# Substitutions in an antibody Fv against a Verrucomicrobiota acylphosphatase

Target acylphosphatase: MKKRLRAIYSGRVQGVGFRATVARLARHFPLEGAIWNRRDGRVELVVEGEQSAIAGLLDAIRDTHLAPWIDSVDVLWEEPTNQLRGFSISWEEDLHSGC

Starting Fv, numbered sequentially along each chain: VH: EVQLQESGPSLVKPSQTLSLTCSVTGDSSNIPEWSWIRKFPGNKLEYMGYIHSNGNTNYHPSLKSRISITRDTSKNQHYLQLSSVTTEDTATYYCANPLLGYWGEGTLVTVSA VL: DIVLTQSPATLSVTPGDSVSLSCRASQSVSSDLHWYQQKSHESPRLLIKYVKVLESGIPSRFSGSGSGTDFTLSINSVETEDFGMYFCQQDYGDLDTFGGGTKLEIK

Predicted complex (target, then binder):
Amino acid sequence: MKKRLRAIYSGRVQGVGFRATVARLARHFPLEGAIWNRRDGRVELVVEGEQSAIAGLLDAIRDTHLAPWIDSVDVLWEEPTNQLRGFSISWEEDLHSGC
Amino acid sequence: EVQLQESGPSLVKPSQTLSLTCSVTGDSSNIPEWSWIRKFPGNKLEYMGYIHSNGNTNYHPSLKSRISITRDTSKNQHYLQLSSVTTEDTATYYCANPLLGYWGEGTLVTVSA
Amino acid sequence: DIVLTQSPATLSVTPGDSVSLSCRASQSVSSDLHWYQQKSHESPRLLIKYVKVLESGIPSRFSGSGSGTDFTLSINSVETEDFGMYFCQQDYGDLDTFGGGTKLEIK
């Protein structure tokens, strides 16, 4: 059954290749999603797919060389939108946090 | 158990389009992507590209103008098309998910006048 | 493109010898480096993923080490079934690449 997860990463997570690292990891899971920088210095990830695949991605992120730079992760499970296509890094400045 | 099988012509003439099919059997629902990889005479491997379950594709830059990787999820098949072939495209072609350890048997394609 | 350079190109050994195969990347691939074996007339076989994680069914005489740009595949006490080609592969960059291979052959 398809699930949706929103994860917001706090710490030294911008300007260190974090988004690119997560995108490379996501390639190995059957997921759709997007990741982008927030104005408040955090990084926001949304993914849709099977719960086991989503959990696998989160575990893979925790196992990276960047894990020591992550102070905390806020996780919210949501209803799937089925509107995500592929996995992308957003280029847009996100002025509407969480929108 | 997941199994992969390549099929297609073993001989293709220069300037033609090489078309190969990868047929996947077994439960592939958790497999995120399918790659095409070729081995040249002299034992050199080239990663040609992949198609992801989410629809993304990625291709070797030197092949980008000639390559297309597509799929038919209803048939559980993936396809390689390589246009304008030359004798330098003679190779054994594999469909694979290398990191999960799935490889087809490979199919030798010879490009010859 | 991230170029992976494997050395030596050919390594001739007697069964029982221990050997190390080198793979050097043109730029850092972090830990996204994997090792494959290919014997004559067979498809490649995944040995080690993420530098040092041994694939299920692979004998413990195989091990991997390294990080960044320098990586090593080690075979402790080579057996006759180990002769063949060995390739490293990275999936860190925009495009996966393979190394040029090392042929492990009987002396």

All structures and binding outcomes here come from computation, and none has been measured.

## Step 1: heavy Leu99Tyr

Heavy Leu99Tyr is predicted to impair binding. The CDR-H3 leucine rests against target His28, whereas the tyrosine variant cannot be placed reliably. The larger ring may not fit this version of the interface, and the starting design remains the baseline.

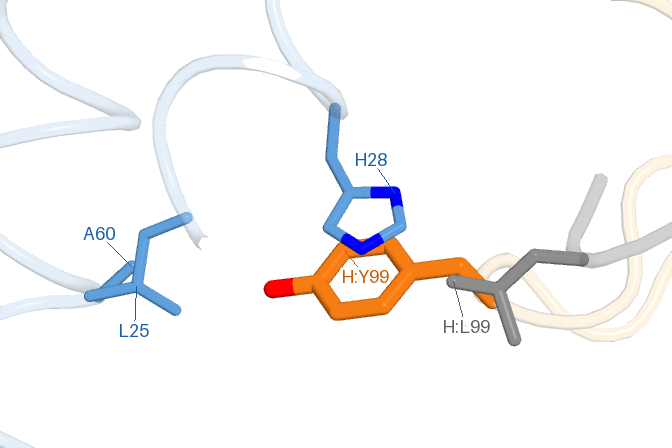
Heavy Leu99Tyr near target Leu25, His28 and Ala60, with the old side chain gray, the new one orange and the target blue. Here and below, any dashes link polar atoms that lie close in one sampled model; the text goes by what most predictions agree on, which may be fewer bonds.

## Step 2: light Ser31Thr

Light Ser31Thr is predicted to be tolerated. Neither residue makes a lasting target contact from this CDR-L1 position, so the added methyl group has little to act on. The baseline keeps serine.

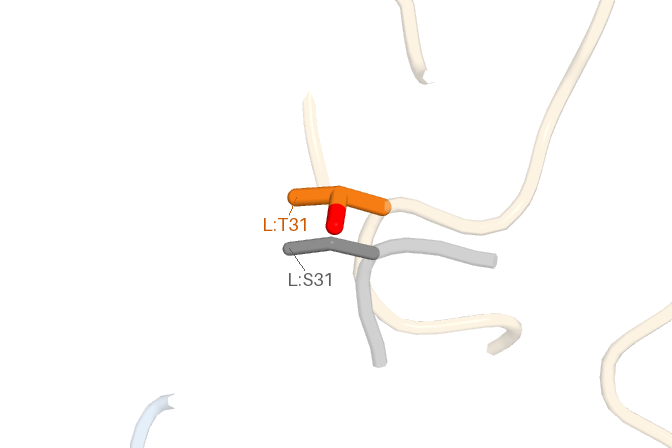
Light Ser31Thr, with no target residue close enough to draw.

## Step 3: light Ser30Gly and Tyr50Glu

Together, light Ser30Gly and Tyr50Glu are predicted to be damaging. Ser30 in CDR-L1 grazes target His65, and Tyr50 in CDR-L2 grazes target His28. The variant has no dependable binding mode and is dropped. Such faint contacts explain little, and either substitution could be responsible.

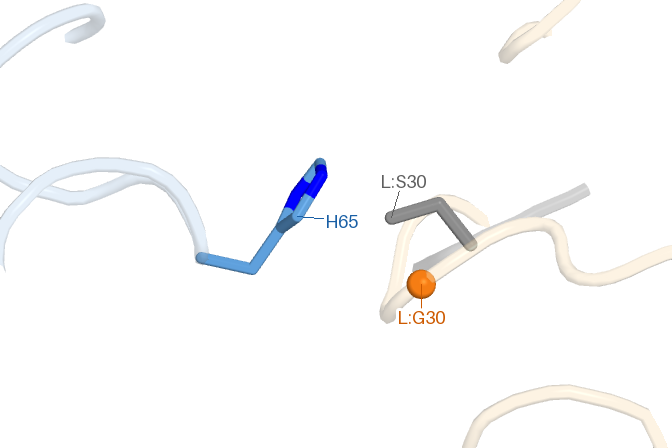
Light Ser30Gly beside target His65.

## Step 4: heavy Tyr50Ser

Predicted binding suffers with heavy Tyr50Ser. This CDR-H2 tyrosine lies against target Arg27, and with serine the complex becomes uncertain. An aromatic ring offers arginine a broad surface that serine probably cannot replace, so tyrosine stays.

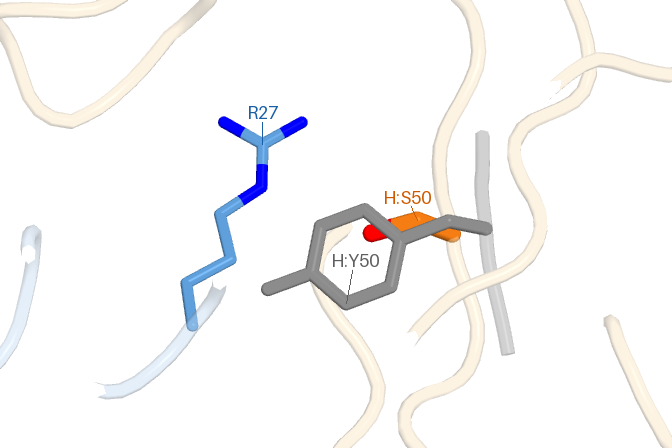
Heavy Tyr50Ser beside target Arg27.

## Step 5: heavy Leu100Tyr

Heavy Leu100Tyr is predicted to leave binding essentially unchanged. The CDR-H3 leucine has no consistent target contact, while tyrosine hydrogen-bonds to the backbone of target His28. That bond brings no clear benefit here, and the baseline stands.

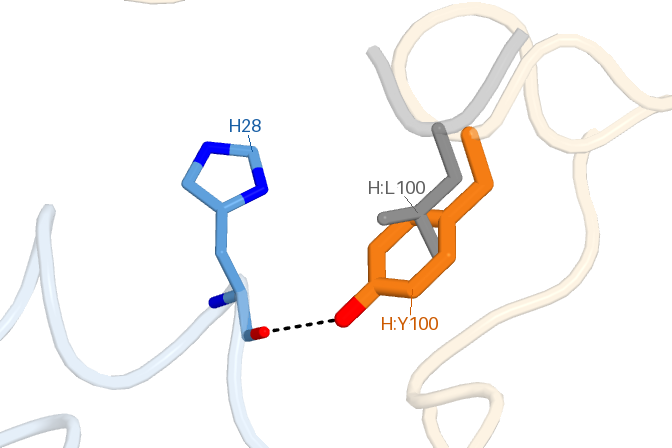
Heavy Leu100Tyr beside target His28.

## Step 6: light Val53Ile

Light Val53Ile is predicted to be neutral. Neither hydrophobic side chain engages the target steadily from this spot in CDR-L2, which probably explains the indifference. Valine is retained.

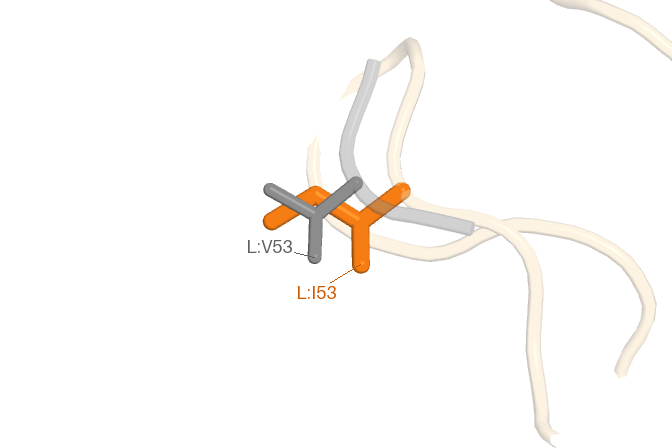
Light Val53Ile, with no target residue within drawing range.

## Step 7: heavy Tyr50Glu

Heavy Tyr50Glu is predicted to be damaging and is discarded. The ring against target Arg27 is gone, and no trustworthy complex emerges. Glutamate might seem a natural partner for arginine, but heavy Glu33 and light Asp96 already form salt bridges with it. Taken with the serine result, this suggests the position needs the ring's surface.

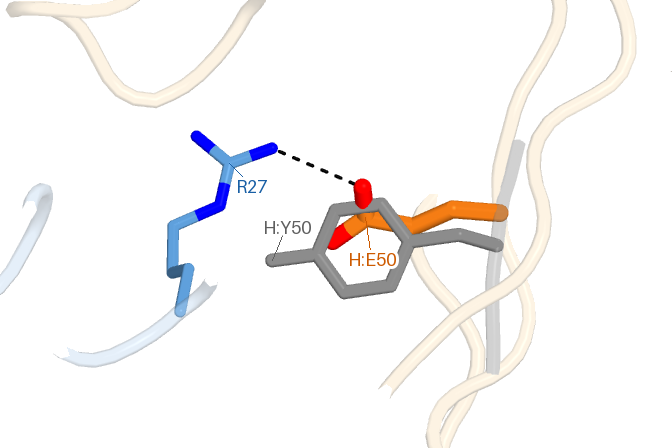
Heavy Tyr50Glu next to target Arg27.

## Step 8: heavy Pro32His and light Ser30Gln

Combining heavy Pro32His with light Ser30Gln is predicted to impair binding. The CDR-H1 proline nestles against target His28, Phe29 and Pro30, while the serine only brushes target His65. The variant's placement is unreliable, so neither is kept. Proline's broader contact makes its loss the likelier cause, though the pair cannot be separated.

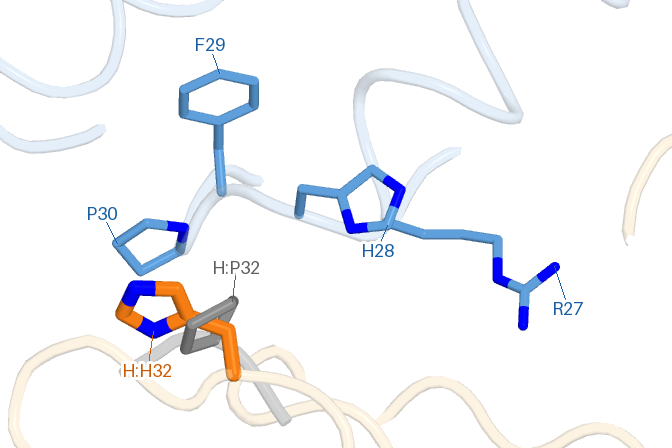
Heavy Pro32His among target Arg27, His28, Phe29 and Pro30.

## Step 9: heavy Glu33Ala

The prediction for heavy Glu33Ala is weaker binding. This CDR-H1 glutamate both leans on target Arg27 and forms a salt bridge with it. Alanine has neither the reach nor the charge, which plausibly explains why the model finds no convincing fit. Glutamate stays.

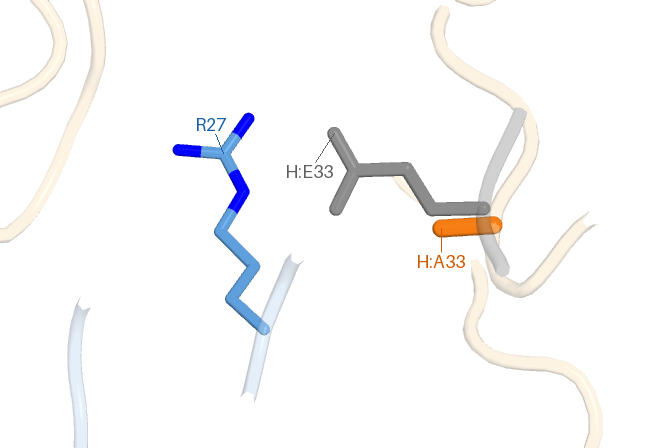
Heavy Glu33Ala near target Arg27, with the variant laid onto the earlier design's pose.

## Step 10: heavy Ser53Phe and Asn54Arg

Heavy Ser53Phe and Asn54Arg, both in CDR-H2, are predicted to improve binding and form the new baseline. Serine only skims target Pro30, whereas phenylalanine sits against it. Arginine preserves asparagine's hydrogen bond to the target Leu31 backbone and its contact with Gly86, and adds a salt bridge to Glu32 on a target strand.

The interface also shifts elsewhere. Heavy His52 loses its contacts with target Arg27 and Phe29, light Ser31 gains a hydrogen bond to target His65, and light Tyr50 meets target Leu25. Ring packing and charge pairing could both help, but neither substitution can take sole credit.

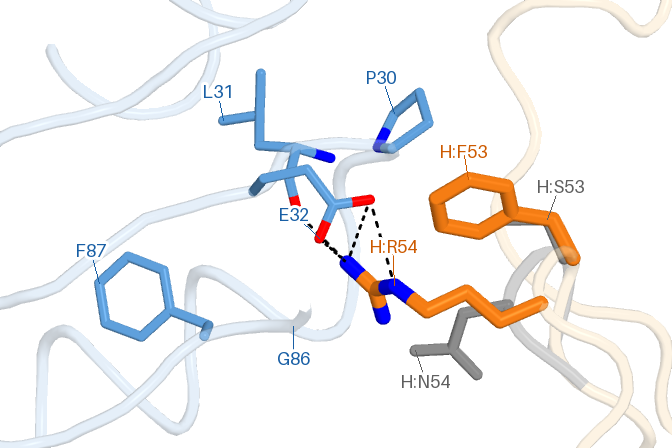
Heavy Ser53Phe and Asn54Arg near target Pro30, Leu31, Glu32, Gly86 and Phe87, with the old binder laid onto the new pose.

## Step 11: heavy Leu99Tyr

On this baseline, heavy Leu99Tyr is predicted to be advantageous and is carried forward. Leucine touches target His28, while tyrosine spans both His28 and Phe29. Light Val53 also comes to rest on target Asp63. The same substitution is predicted to be damaging in step 1, so the CDR-H2 changes apparently create a setting where the larger ring is useful.

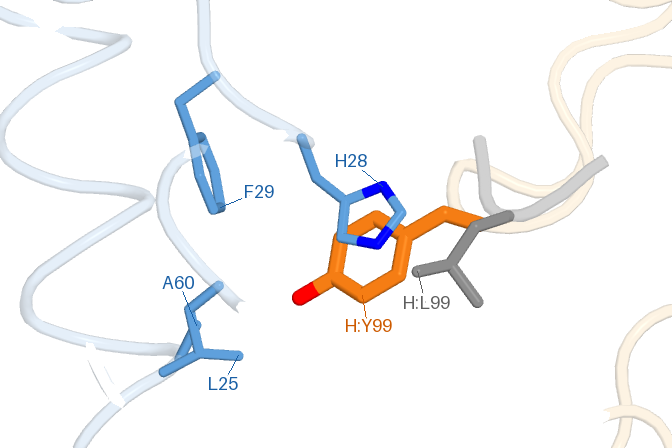
Heavy Leu99Tyr among target Leu25, His28, Phe29 and Ala60.

## Step 12: heavy Pro32Asn

Heavy Pro32Asn is predicted to impair binding. Asparagine still touches target His28 and Phe29 and adds a hydrogen bond to the Arg27 backbone, but it gives up target Pro30. Heavy Tyr47 and Tyr50 also disengage from target Arg27, and heavy Arg54 from target Gly86. Proline's compact, rigid ring probably helps seat the surrounding residues, and it stays.

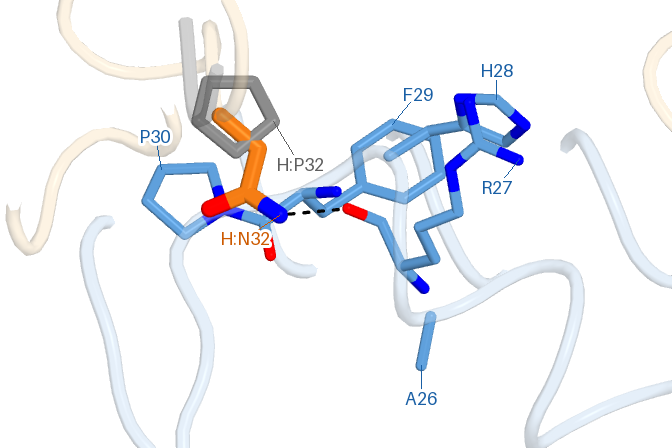
Heavy Pro32Asn beside target Ala26, Arg27, His28, Phe29 and Pro30.

## Step 13: heavy Phe53Tyr and light Ser31Gly

Heavy Phe53Tyr with light Ser31Gly is predicted to be severely damaging. In the baseline, Phe53 covers target Pro30, and Ser31 touches and hydrogen-bonds to target His65. The variant yields no credible complex and is set aside. The hydroxyl added to the ring, the one removed with serine, or both could be to blame.

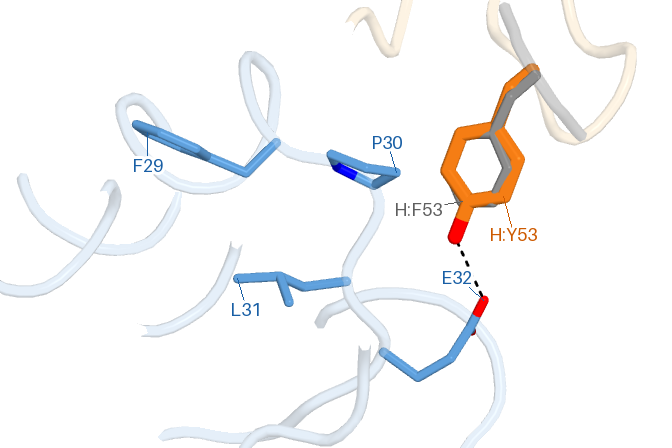
Heavy Phe53Tyr near target Phe29, Pro30, Leu31 and Glu32.

## Step 14: light Asp91Glu

Light Asp91Glu is predicted to be tolerated. Both acids hydrogen-bond from CDR-L3 to target His28, and the longer glutamate also presses against it. The shared carboxylate seems to matter more than the length, and the baseline keeps aspartate.

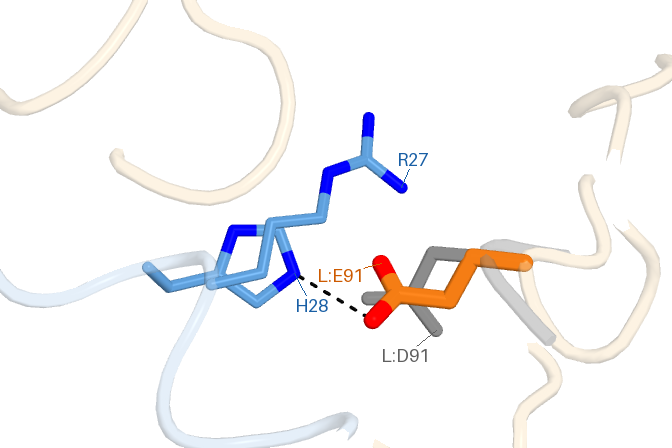
Light Asp91Glu beside target Arg27 and His28.

## Step 15: heavy Leu100Tyr

Heavy Leu100Tyr is now predicted to improve binding greatly, and it joins the baseline. Tyrosine again replaces an unengaged leucine and hydrogen-bonds to the target His28 backbone. This time, light Ser30 also gains a hydrogen bond to target His65, and light Ser31 gains one to that residue's backbone. Since the tyrosine's own bond also appears in step 5, the gain may reflect better seating of both chains in the altered interface.

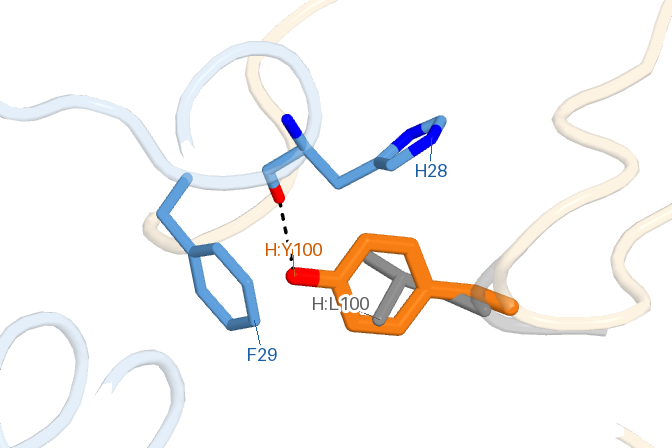
Heavy Leu100Tyr beside target His28 and Phe29.

## Step 16: heavy Phe53Ser and Tyr99Asp

Predicted binding falls sharply with heavy Phe53Ser and Tyr99Asp. The pair removes the rings that cover target Pro30, His28 and Phe29, leaving the binding mode unresolved. Small polar residues probably suit this ring-rich patch poorly, though their separate effects are unknown. Both aromatics stay.

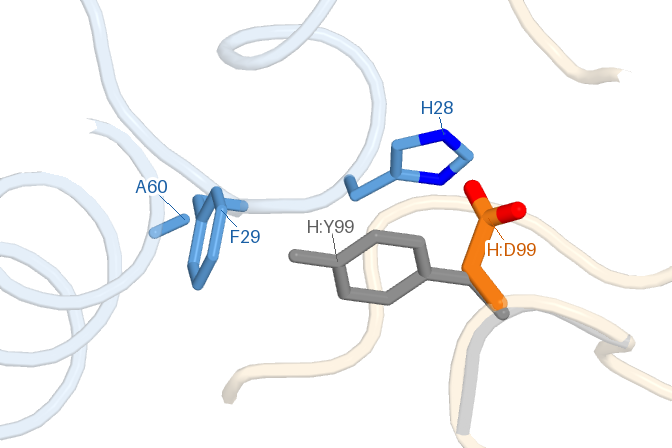
Heavy Tyr99Asp near target His28, Phe29 and Ala60, with the variant laid onto the earlier design's pose.

## Step 17: light Ser31Thr and Lys52Thr

Light Ser31Thr and Lys52Thr are predicted to be tolerated together. Thr31 still touches and hydrogen-bonds to target His65 but loses the bond to its backbone. Position 52, in CDR-L2, has no stable target contact either way. Other contacts lapse too: light Ser30 with target His65, light Tyr50 with target Asp63, and heavy Tyr50 with target Arg27. The contacts do not explain why these losses cost so little, and the baseline is unchanged.

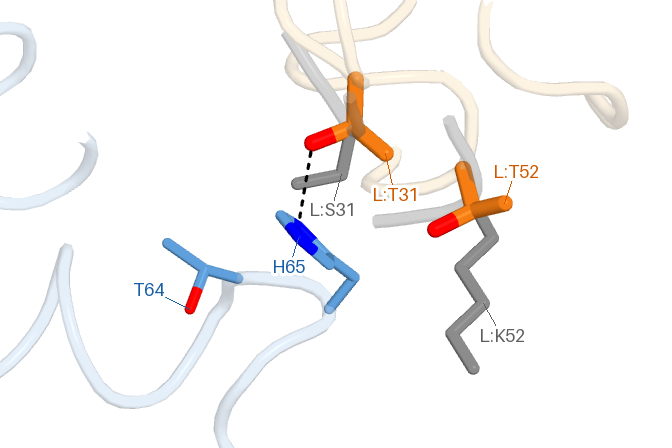
Light Ser31Thr and Lys52Thr, with target Thr64 and His65.

## The resulting design

The best design overall carries heavy Ser53Phe, Asn54Arg, Leu99Tyr and Leu100Tyr. It is predicted to bind far better than the starting Fv, with a confidently modelled interface.

Final sequence: VH: EVQLQESGPSLVKPSQTLSLTCSVTGDSSNIPEWSWIRKFPGNKLEYMGYIHFRGNTNYHPSLKSRISITRDTSKNQHYLQLSSVTTEDTATYYCANPYYGYWGEGTLVTVSA VL: DIVLTQSPATLSVTPGDSVSLSCRASQSVSSDLHWYQQKSHESPRLLIKYVKVLESGIPSRFSGSGSGTDFTLSINSVETEDFGMYFCQQDYGDLDTFGGGTKLEIK

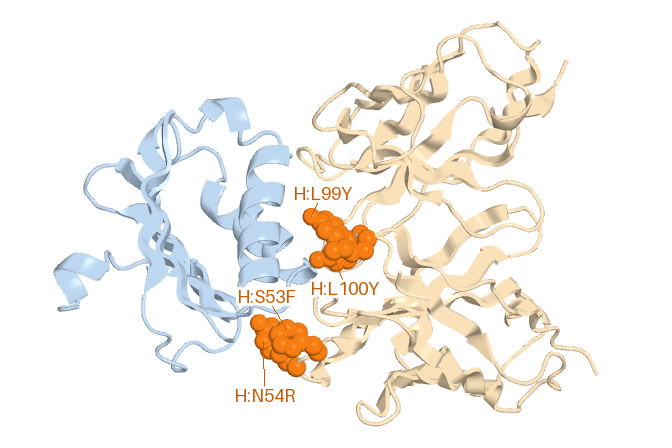
The whole final complex, with the target pale blue, the binder pale orange and side chains that differ from the start as orange spheres.

## What this target wants from a binder

The predictions favor surrounding the target's helical Arg27 with both acids and aromatics. Heavy Glu33 and light Asp96 supply salt bridges, heavy Tyr50 supplies a ring, and framework heavy Tyr47 adds a hydrogen bond. Light Asp32 and Tyr92 give nearby target Arg24 a similar pairing, although they are untested.

Along target His28, Phe29 and Pro30, the models prefer rings: heavy Pro32, Phe53, Tyr99 and Tyr100. Both CDR-H3 tyrosines are predicted to help only on baselines that already contain Phe53 and Arg54. That arginine reaches target Glu32, while either acid at light 91 serves target His28. Small hydroxyl side chains at light 30 and 31 suit target His65.

The predictions argue against shrinking heavy Glu33, replacing heavy Tyr50 with a small or acidic residue, exchanging heavy Pro32 for a polar one, or stripping the rings from heavy 53 and 99 together. They also caution against pairing heavy Tyr53 with light Gly31, or light Gly30 with light Glu50. An added hydrogen bond is no assurance of better predicted binding, especially when it displaces existing packing.